Designing a minibinder against a putative thioesterase domain

The target is a Marinicella protein containing a putative thioesterase domain, and the binder is a 92-residue miniprotein.

Target sequence: MPEPALADFNQFLHKNIPSVRFMQLQLLSCTDKTLTAKAPAKPNLNDKQTIFGGSSGALMVVCGWSLIKYNLEQRGFNHDVVIAEAKTRWHKAQTEDLWINAHTEISWSETEMTLNNNQQTKITIDAQINNAKKQPCSTMTAIFVVLVNKTVKAKR

Starting binder: NLTEEEAAKKVKKELVKKLGVDDEDLVPQNSKEKDKDGKELYRILFIYFPSNVDEEDYDEPAYMVYYVGPDGEVQKSSLTGNIKKKKKKKKK

Computed backbone of the complex, before any changes:
């Protein structure tokens, strides 16, 4: 497990994305298909002392983005990744720390071939936030797009 | 033919029985895909925690994906992670 590389990626997120730093997101593990993260409740509360839906929605988006971006960077790709759509549902109010899990089924070898052919690709991410009792609190299914690297080739 | 929601409920019912979990422990995440022939498939994903809720370091979930045709038949499935149980779940 490349814990040092993930630690560097956590530092990158906190340095370059102020909202990630404020929400105190911490990536715990990342494989070719999965990412686990956590965030404390305190900075992510609404005026009723429950988890703010804007924070939980953003956390799932950042985790999905991170699963893709980290895997691309570990494979030597620096392409931009953008979100195209997200379908988010809030199932259960939450008052405690957030546990975030994200997943993709893509083949990275096929993705690399597509990017090496200068074509963009879409990646589906599923994410879920659970409370400390592992009860599902919110879910996201999102489509991200890995863009063609504009600095490597002439514009088309 | 089954709708996407009906297919998800069918798979969920079978999984709840197979895994011995509470109904509320599994929330399906649905989307649509196409098979190699361009025909409709329902993609139904579940996130499942097999370990005890008190075991923080070993609470990595499993991801179970089912591809179901409109006829209700599971055409393929995938598993990421491990579904074996370690301990019986406790409520406090």
């Amino acid at each position: 497990m490349p814990e040092p590389a993930l630690a560097d990626f956590n530092q990158f997120l906190h340095k370059n994305i102020p909202s990630v730093r404020f929400m105190q997101l911490q990536l715990l593990s990342c494989t070719d298909k999965t990412l686990t993260a956590k965030a404390p409740a305190k900075p992510n509360l609404n005026d009723k002392q429950t988890i703010f839906g804007g924070s939980s929605g953003a956390l799932m988006v950042v985790c999905g983005w991170s699963l893709i971006k980290y895997n691309l960077e570990q494979r030597g790709f620096n392409h931009d990744v953008v979100i195209a759509e997200a379908k988010t549902r809030w199932h259960k109010a939450q008052t405690e720390d957030l546990w975030i899990n994200a997943h993709t089924e893509i083949s990275w070898s096929e993705t690399e071939m597509t990017l090496n052919n200068n074509q963009q690709t879409k990646i589906t991410i599923d994410a879920q936030i659970n409370n400390a009792k592992k009860q599902p609190c919110s879910t996201m299914t999102a489509i991200f797009v890995v863009l063609v690297n504009k600095t490597v080739k002439a514009k088309r | 033919n089954l709708t996407e929601e009906e297919a998800a409920k069918k798979v969920k019912k079978e999984l709840v029985k197979k895994l011995g979990v509470d109904d509320e422990d599994l929330v399906p995440q649905n989307s649509k895909e196409k098979d190699k022939d361009g025909k409709e498939l329902y993609r139904i994903l579940f996130i499942y925690f097999p370990s005890n809720v008190d075991e923080e370091d070993y609470d990595e979930p499993a991801y179970m994906v089912y591809y179901v045709g409109p006829d209700g038949e599971v055409q393929k499935s995938s598993l990421t992670g491990n579904i074996k149980k370690k301990k019986k779940k406790k409520k406090k």

The site is mostly β-strand, including target Asn101, His103, Asp126, Gln128 and Thr139, with His91, Glu105, Lys134 and Pro136 in loops. All structures and binding effects here are predicted by computation, not measured. Mutations are always in the binder, and each trial is compared with the current lead, initially the starting design.

Trial 1. Q29E+R43K+I47N. Gln29 hydrogen-bonds to target Thr141 and the backbone of Ala127 and Met140, Arg43 forms salt bridges with target Glu105 and Asp126, and Ile47 rests against target Gln128. The combination is computed to be strongly unfavorable, with no reliable binding mode. Lysine keeps the charge but may not span both carboxylates, although any of the three mutations could be responsible.

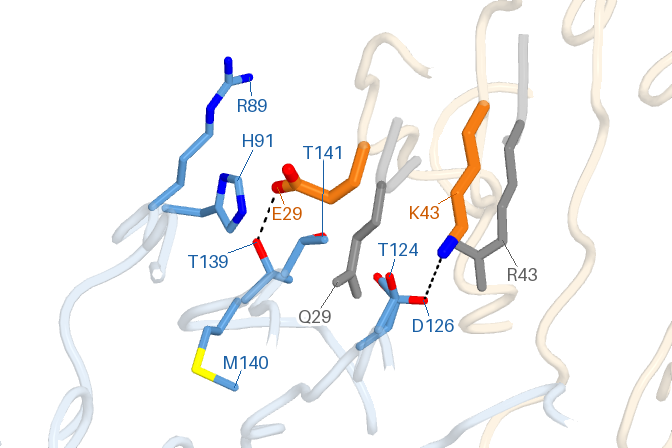
Q29E and R43K (old side chains gray, new ones orange) near target Asp126, Thr139 and Thr141 (blue). Dashes in these pictures mark polar contacts in a single prediction; the discussion ignores those that don't recur across predictions.

Trial 2. Q29M+Y58P+Y63W. Gln29 makes the hydrogen bonds just described, Tyr58 has no lasting contact, and Tyr63 lies on target Thr34, Ala102 and His103. The modelled interface improves, making this the current lead. Met29 trades hydrogen bonds for packing against target Asp126 and Thr139, Trp63 covers target Asn101, Ala102, His103 and Asp126, and Pro58 stays clear. Broader nonpolar coverage of the strands may explain the joint gain.

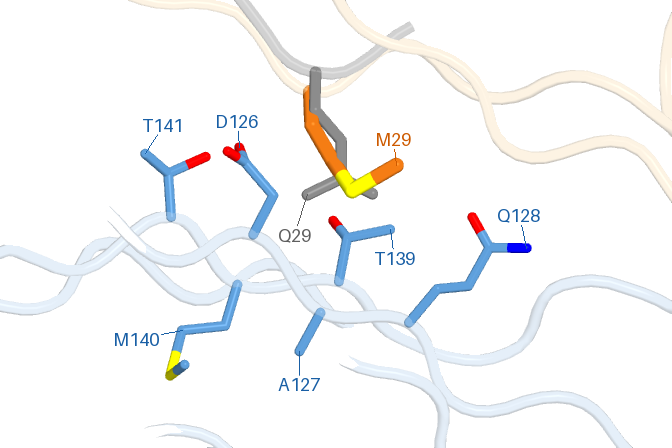
Q29M beside target Asp126, Ala127 and Thr139.

Trial 3. F49Y+Y67M. Phe49 leans on target Asn130 and Lys134, and Tyr67 hydrogen-bonds to target Glu105. The pair is predicted to weaken binding. Tyr49 keeps the packing and adds a hydrogen bond to target Asn101, while Met67 loses contact. The new bond may not repay the cost of stripping water from its partners, but the two mutations are not separated.

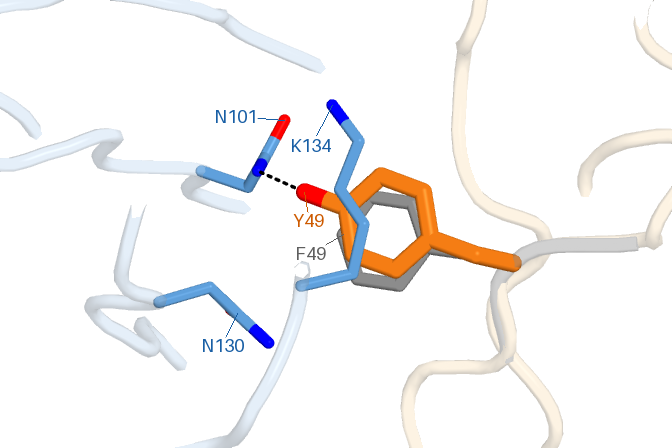
F49Y with target Asn101, Asn130 and Lys134.

Trial 4. M29A+R43V+V65I. Met29 contacts target Asp126 and Thr139, Arg43 bridges the two acids, and Val65 touches target Glu105. The calculation strongly disfavors this variant and cannot place it confidently. Valine cannot form salt bridges and alanine offers little packing surface, so both losses are plausible causes.

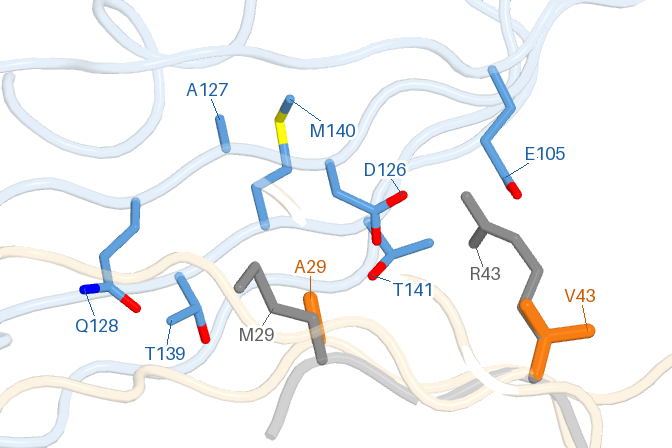
M29A and R43V, overlaid on the earlier design's pose, near target Glu105, Asp126 and Thr139.

Trial 5. E4D+R43Q+L45I. Glu4 grazes target Lys87, while Arg43 and Leu45 both meet target Asp126. The modelled interface deteriorates sharply, leaving no dependable pose. Glutamine can donate hydrogen bonds but is neutral, which probably leaves the target's acids without a countercharge.

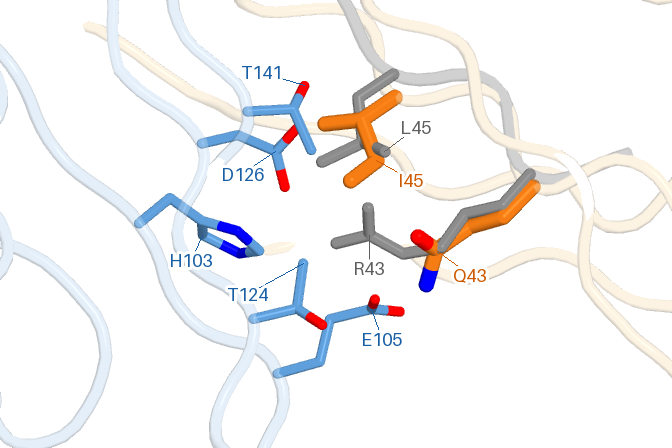
R43Q and L45I, overlaid on the earlier design's pose, near target His103, Glu105 and Asp126.

Trial 6. R43Y+I47Q. Arg43 pairs with the acids, and Ile47 now lies against target Asn101 as well as Gln128. The result is far inferior by the score, and its placement is uncertain. Tyrosine's hydroxyl is probably a poor substitute for arginine's charged group, and a polar residue at 47 may add to the loss.

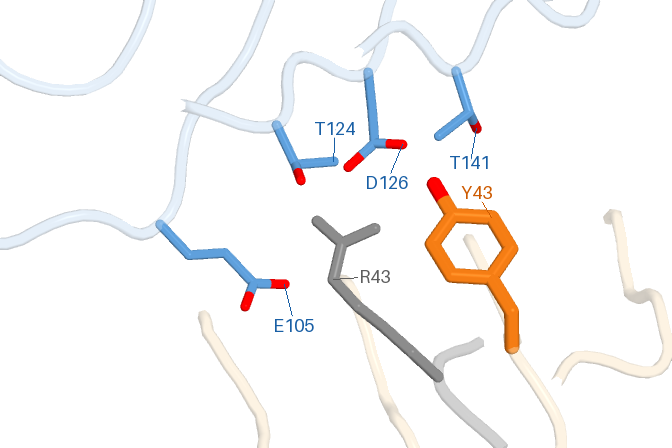
R43Y near target Glu105 and Asp126.

Trial 7. M29F+P50A. Met29 sits on target Asp126 and Thr139, and Pro50 makes no regular contact. These mutations are computed to be unfavorable. The binder shifts: Phe29 keeps target Thr139 but leaves Asp126 for His91 and Pro136, which binder Val27 no longer touches. The rigid ring may be displacing its neighbor rather than adding coverage.

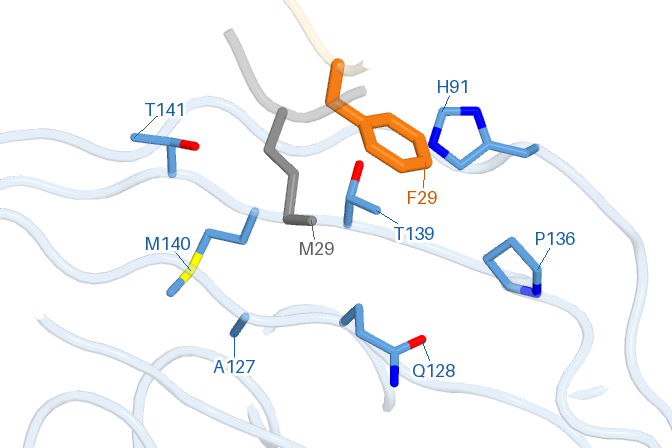
M29F among target His91, Pro136 and Thr139.

Trial 8. D25E+M29I+Y67T. Asp25 brushes target Pro136, Met29 packs against the target's strands, and Tyr67 bonds to target Glu105. Predicted binding is about unchanged, so the current lead stays. Glu25 remains marginal, Ile29 retains methionine's contacts and adds target Thr141, and Thr67 loses contact. Unless effects cancel, position 29 accepts another aliphatic residue and the Tyr67 hydrogen bond is dispensable.

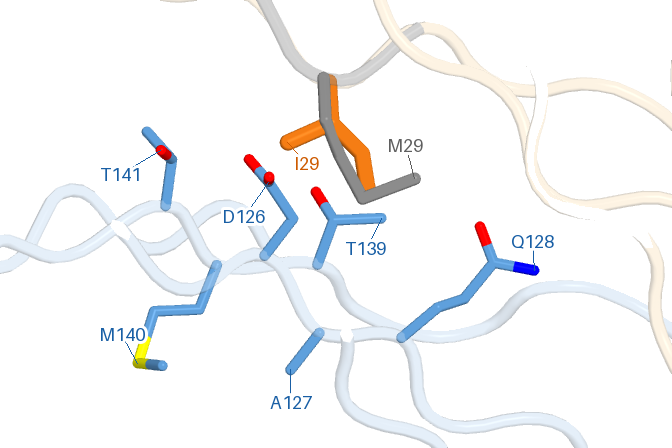
M29I beside target Asp126, Thr139 and Thr141.

Trial 9. R43Q+V65T. Arg43 and Val65 both contact target Glu105, with Arg43 also reaching Asp126. The pair is predicted to weaken binding greatly, and no convincing pose emerges. R43Q is shared with trial 5, which points toward the missing arginine without clearing Thr65.

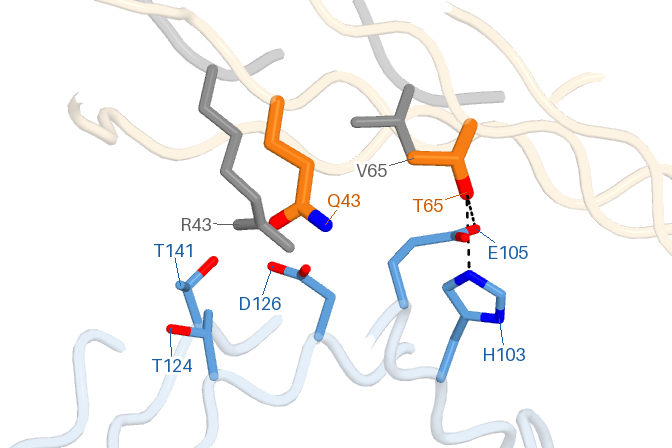
R43Q and V65T near target His103, Glu105 and Asp126.

Trial 10. L45Y+D59E. Leu45 rests on target Asp126, and Asp59 forms a salt bridge with target Lys134. The variant is strongly disfavored by the calculation, with no trustworthy placement. Since glutamate preserves the charge at 59, crowding by the bulky Tyr45 seems the likelier cause.

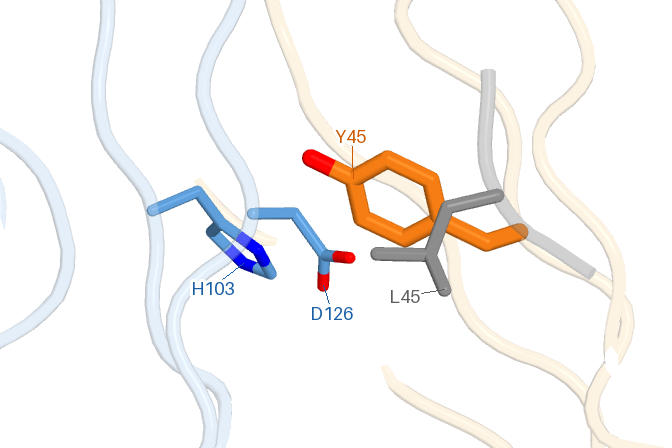
L45Y near target His103 and Asp126.

Trial 11. D25T+D59P+Y67F. Asp25 skims target Pro136, Asp59 pairs with target Lys134, and Tyr67 bonds to target Glu105. The score is essentially level, and the current lead is retained. Thr25 and Phe67 make only glancing contact, and Pro59 makes no lasting one. Both lost polar interactions appear expendable, perhaps because water competes for them.

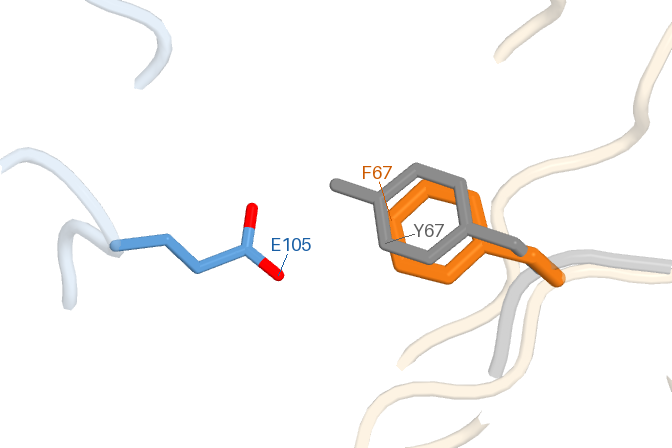
Y67F beside target Glu105.

Trial 12. L45Q+I47V+D59Y. Leu45 contacts target Asp126, Ile47 target Asn101 and Gln128, and Asp59 target Lys134. The modelled interface deteriorates severely, with no well-defined pose. Trial 11 tolerated losing Asp59, so weakened nonpolar packing at 45 and 47 is a reasonable suspect, although Tyr59 could also interfere.

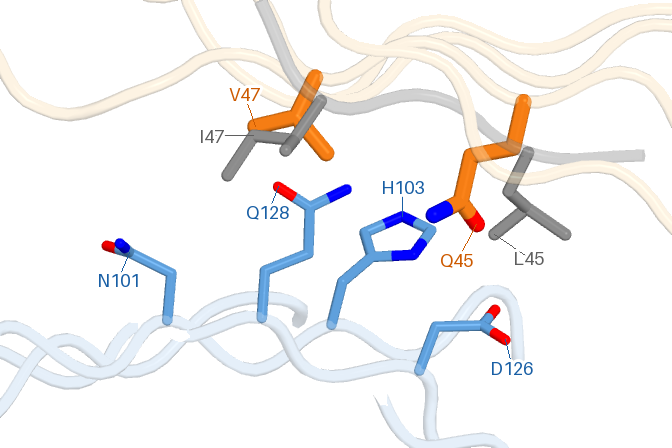
L45Q and I47V near target Asn101, His103, Asp126 and Gln128.

Trial 13. P61Q+T80I. Pro61 lightly touches target Asn101, while Thr80 contacts target Lys33 and hydrogen-bonds to His103. Together the mutations are computed to be highly unfavorable, and the binding mode is unresolved. Isoleucine lacks threonine's hydrogen-bonding hydroxyl, and removing proline may loosen the binder's loop; either could matter.

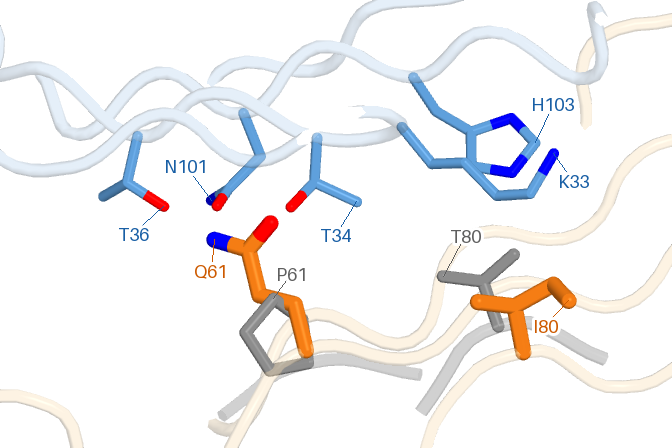
T80I and P61Q, overlaid on the earlier design's pose, near target Lys33, Asn101 and His103.

Trial 14. N30L+E55Q. Asn30 hydrogen-bonds through its backbone to target Lys87, and Glu55 has no persistent contact. The pair is predicted to strengthen binding and becomes the current lead. Leu30 keeps the backbone bond, and Gln55 just reaches target Trp99 and Lys134. These contacts do not explain the gain, though leucine may suit the binder's strand better than asparagine.

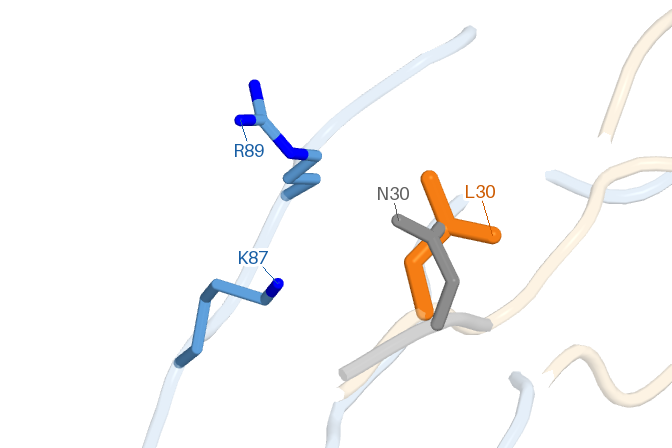
N30L beside target Lys87 and Arg89.

Trial 15. V27L+D57E. Val27 nestles against target His91 and Pro136, and Asp57 grazes target Trp99. This variant is inferior by the score. Leu27 and Glu57, each one carbon larger, keep the same partners, so the contacts give no clear reason.

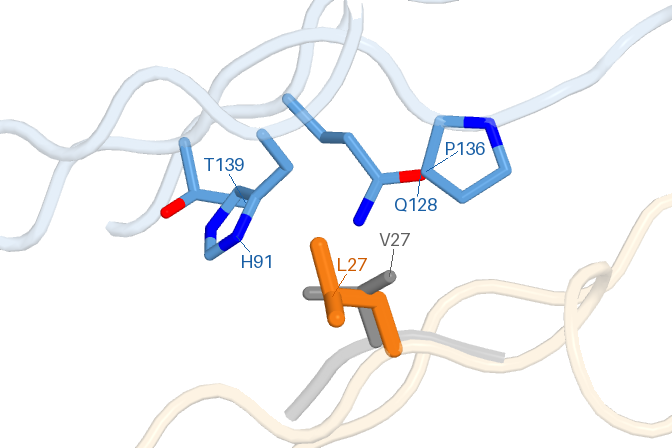
V27L beside target His91 and Pro136.

Trial 16. L45V+S51P. Leu45 lies on target Asp126, and the backbone of Ser51 hydrogen-bonds to target Lys134. The calculation favors the pair, which becomes the current lead. Val45 still meets Asp126, Pro51 loses contact, and binder Ser78 regains a hydrogen bond to target Glu105 seen in the starting design. Compact, strand-favoring valine may seat better, or proline may stiffen the loop.

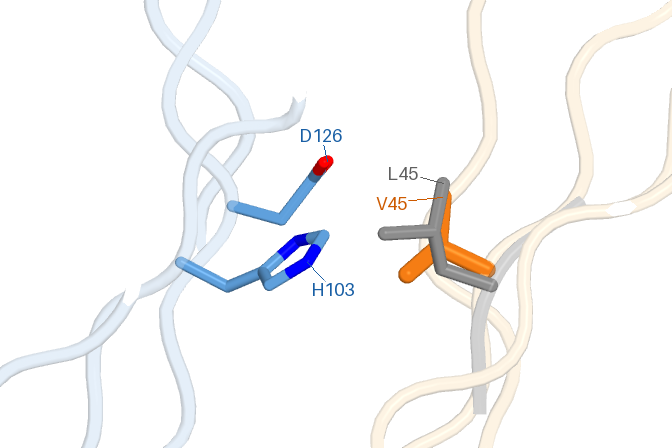
L45V beside target His103 and Asp126.

The best design overall comes from trial 16 and carries Q29M+N30L+L45V+S51P+E55Q+Y58P+Y63W. It is far superior to the start by the score, and its interface is predicted with confidence.

Final binder: NLTEEEAAKKVKKELVKKLGVDDEDLVPMLSKEKDKDGKELYRIVFIYFPPNVDQEDPDEPAWMVYYVGPDGEVQKSSLTGNIKKKKKKKKK

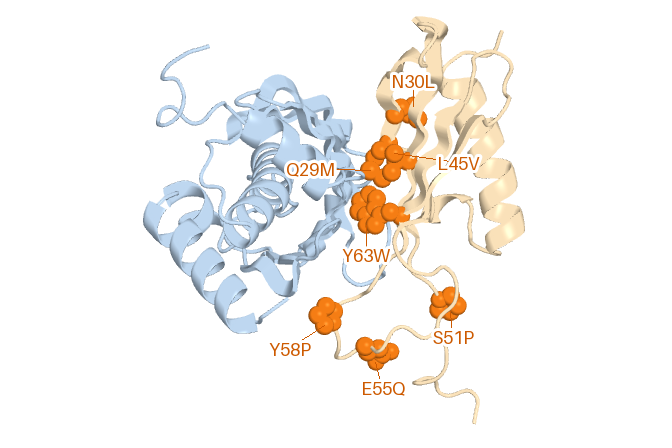
The final complex, with the target pale blue, the binder pale orange and side chains that differ from the start as orange spheres.

For this target, the predictions favor a binder sheet that combines one charged anchor with well-fitted nonpolar packing. The apparent anchor is Arg43, between target Glu105 and Asp126: every variant replacing it, even with lysine, fares far worse, though always alongside other mutations. Around it, the favored binder residues are methionine or isoleucine at 29 over target Thr139, valine at 45 on Asp126, isoleucine at 47 on Asn101 and Gln128, and tryptophan at 63 across Asn101 to His103. Binder Val27, Phe49, Val65 and Thr80 are worth keeping, as is the Leu30 and Gln55 pair, while the polar contacts of Asp59 and Tyr67 look optional.

The predictions argue against aromatic bulk at binder positions 29 and 45, polar residues at 45 and 47, and above all giving up the arginine. Since no mutation is tested alone, each preference remains an inference.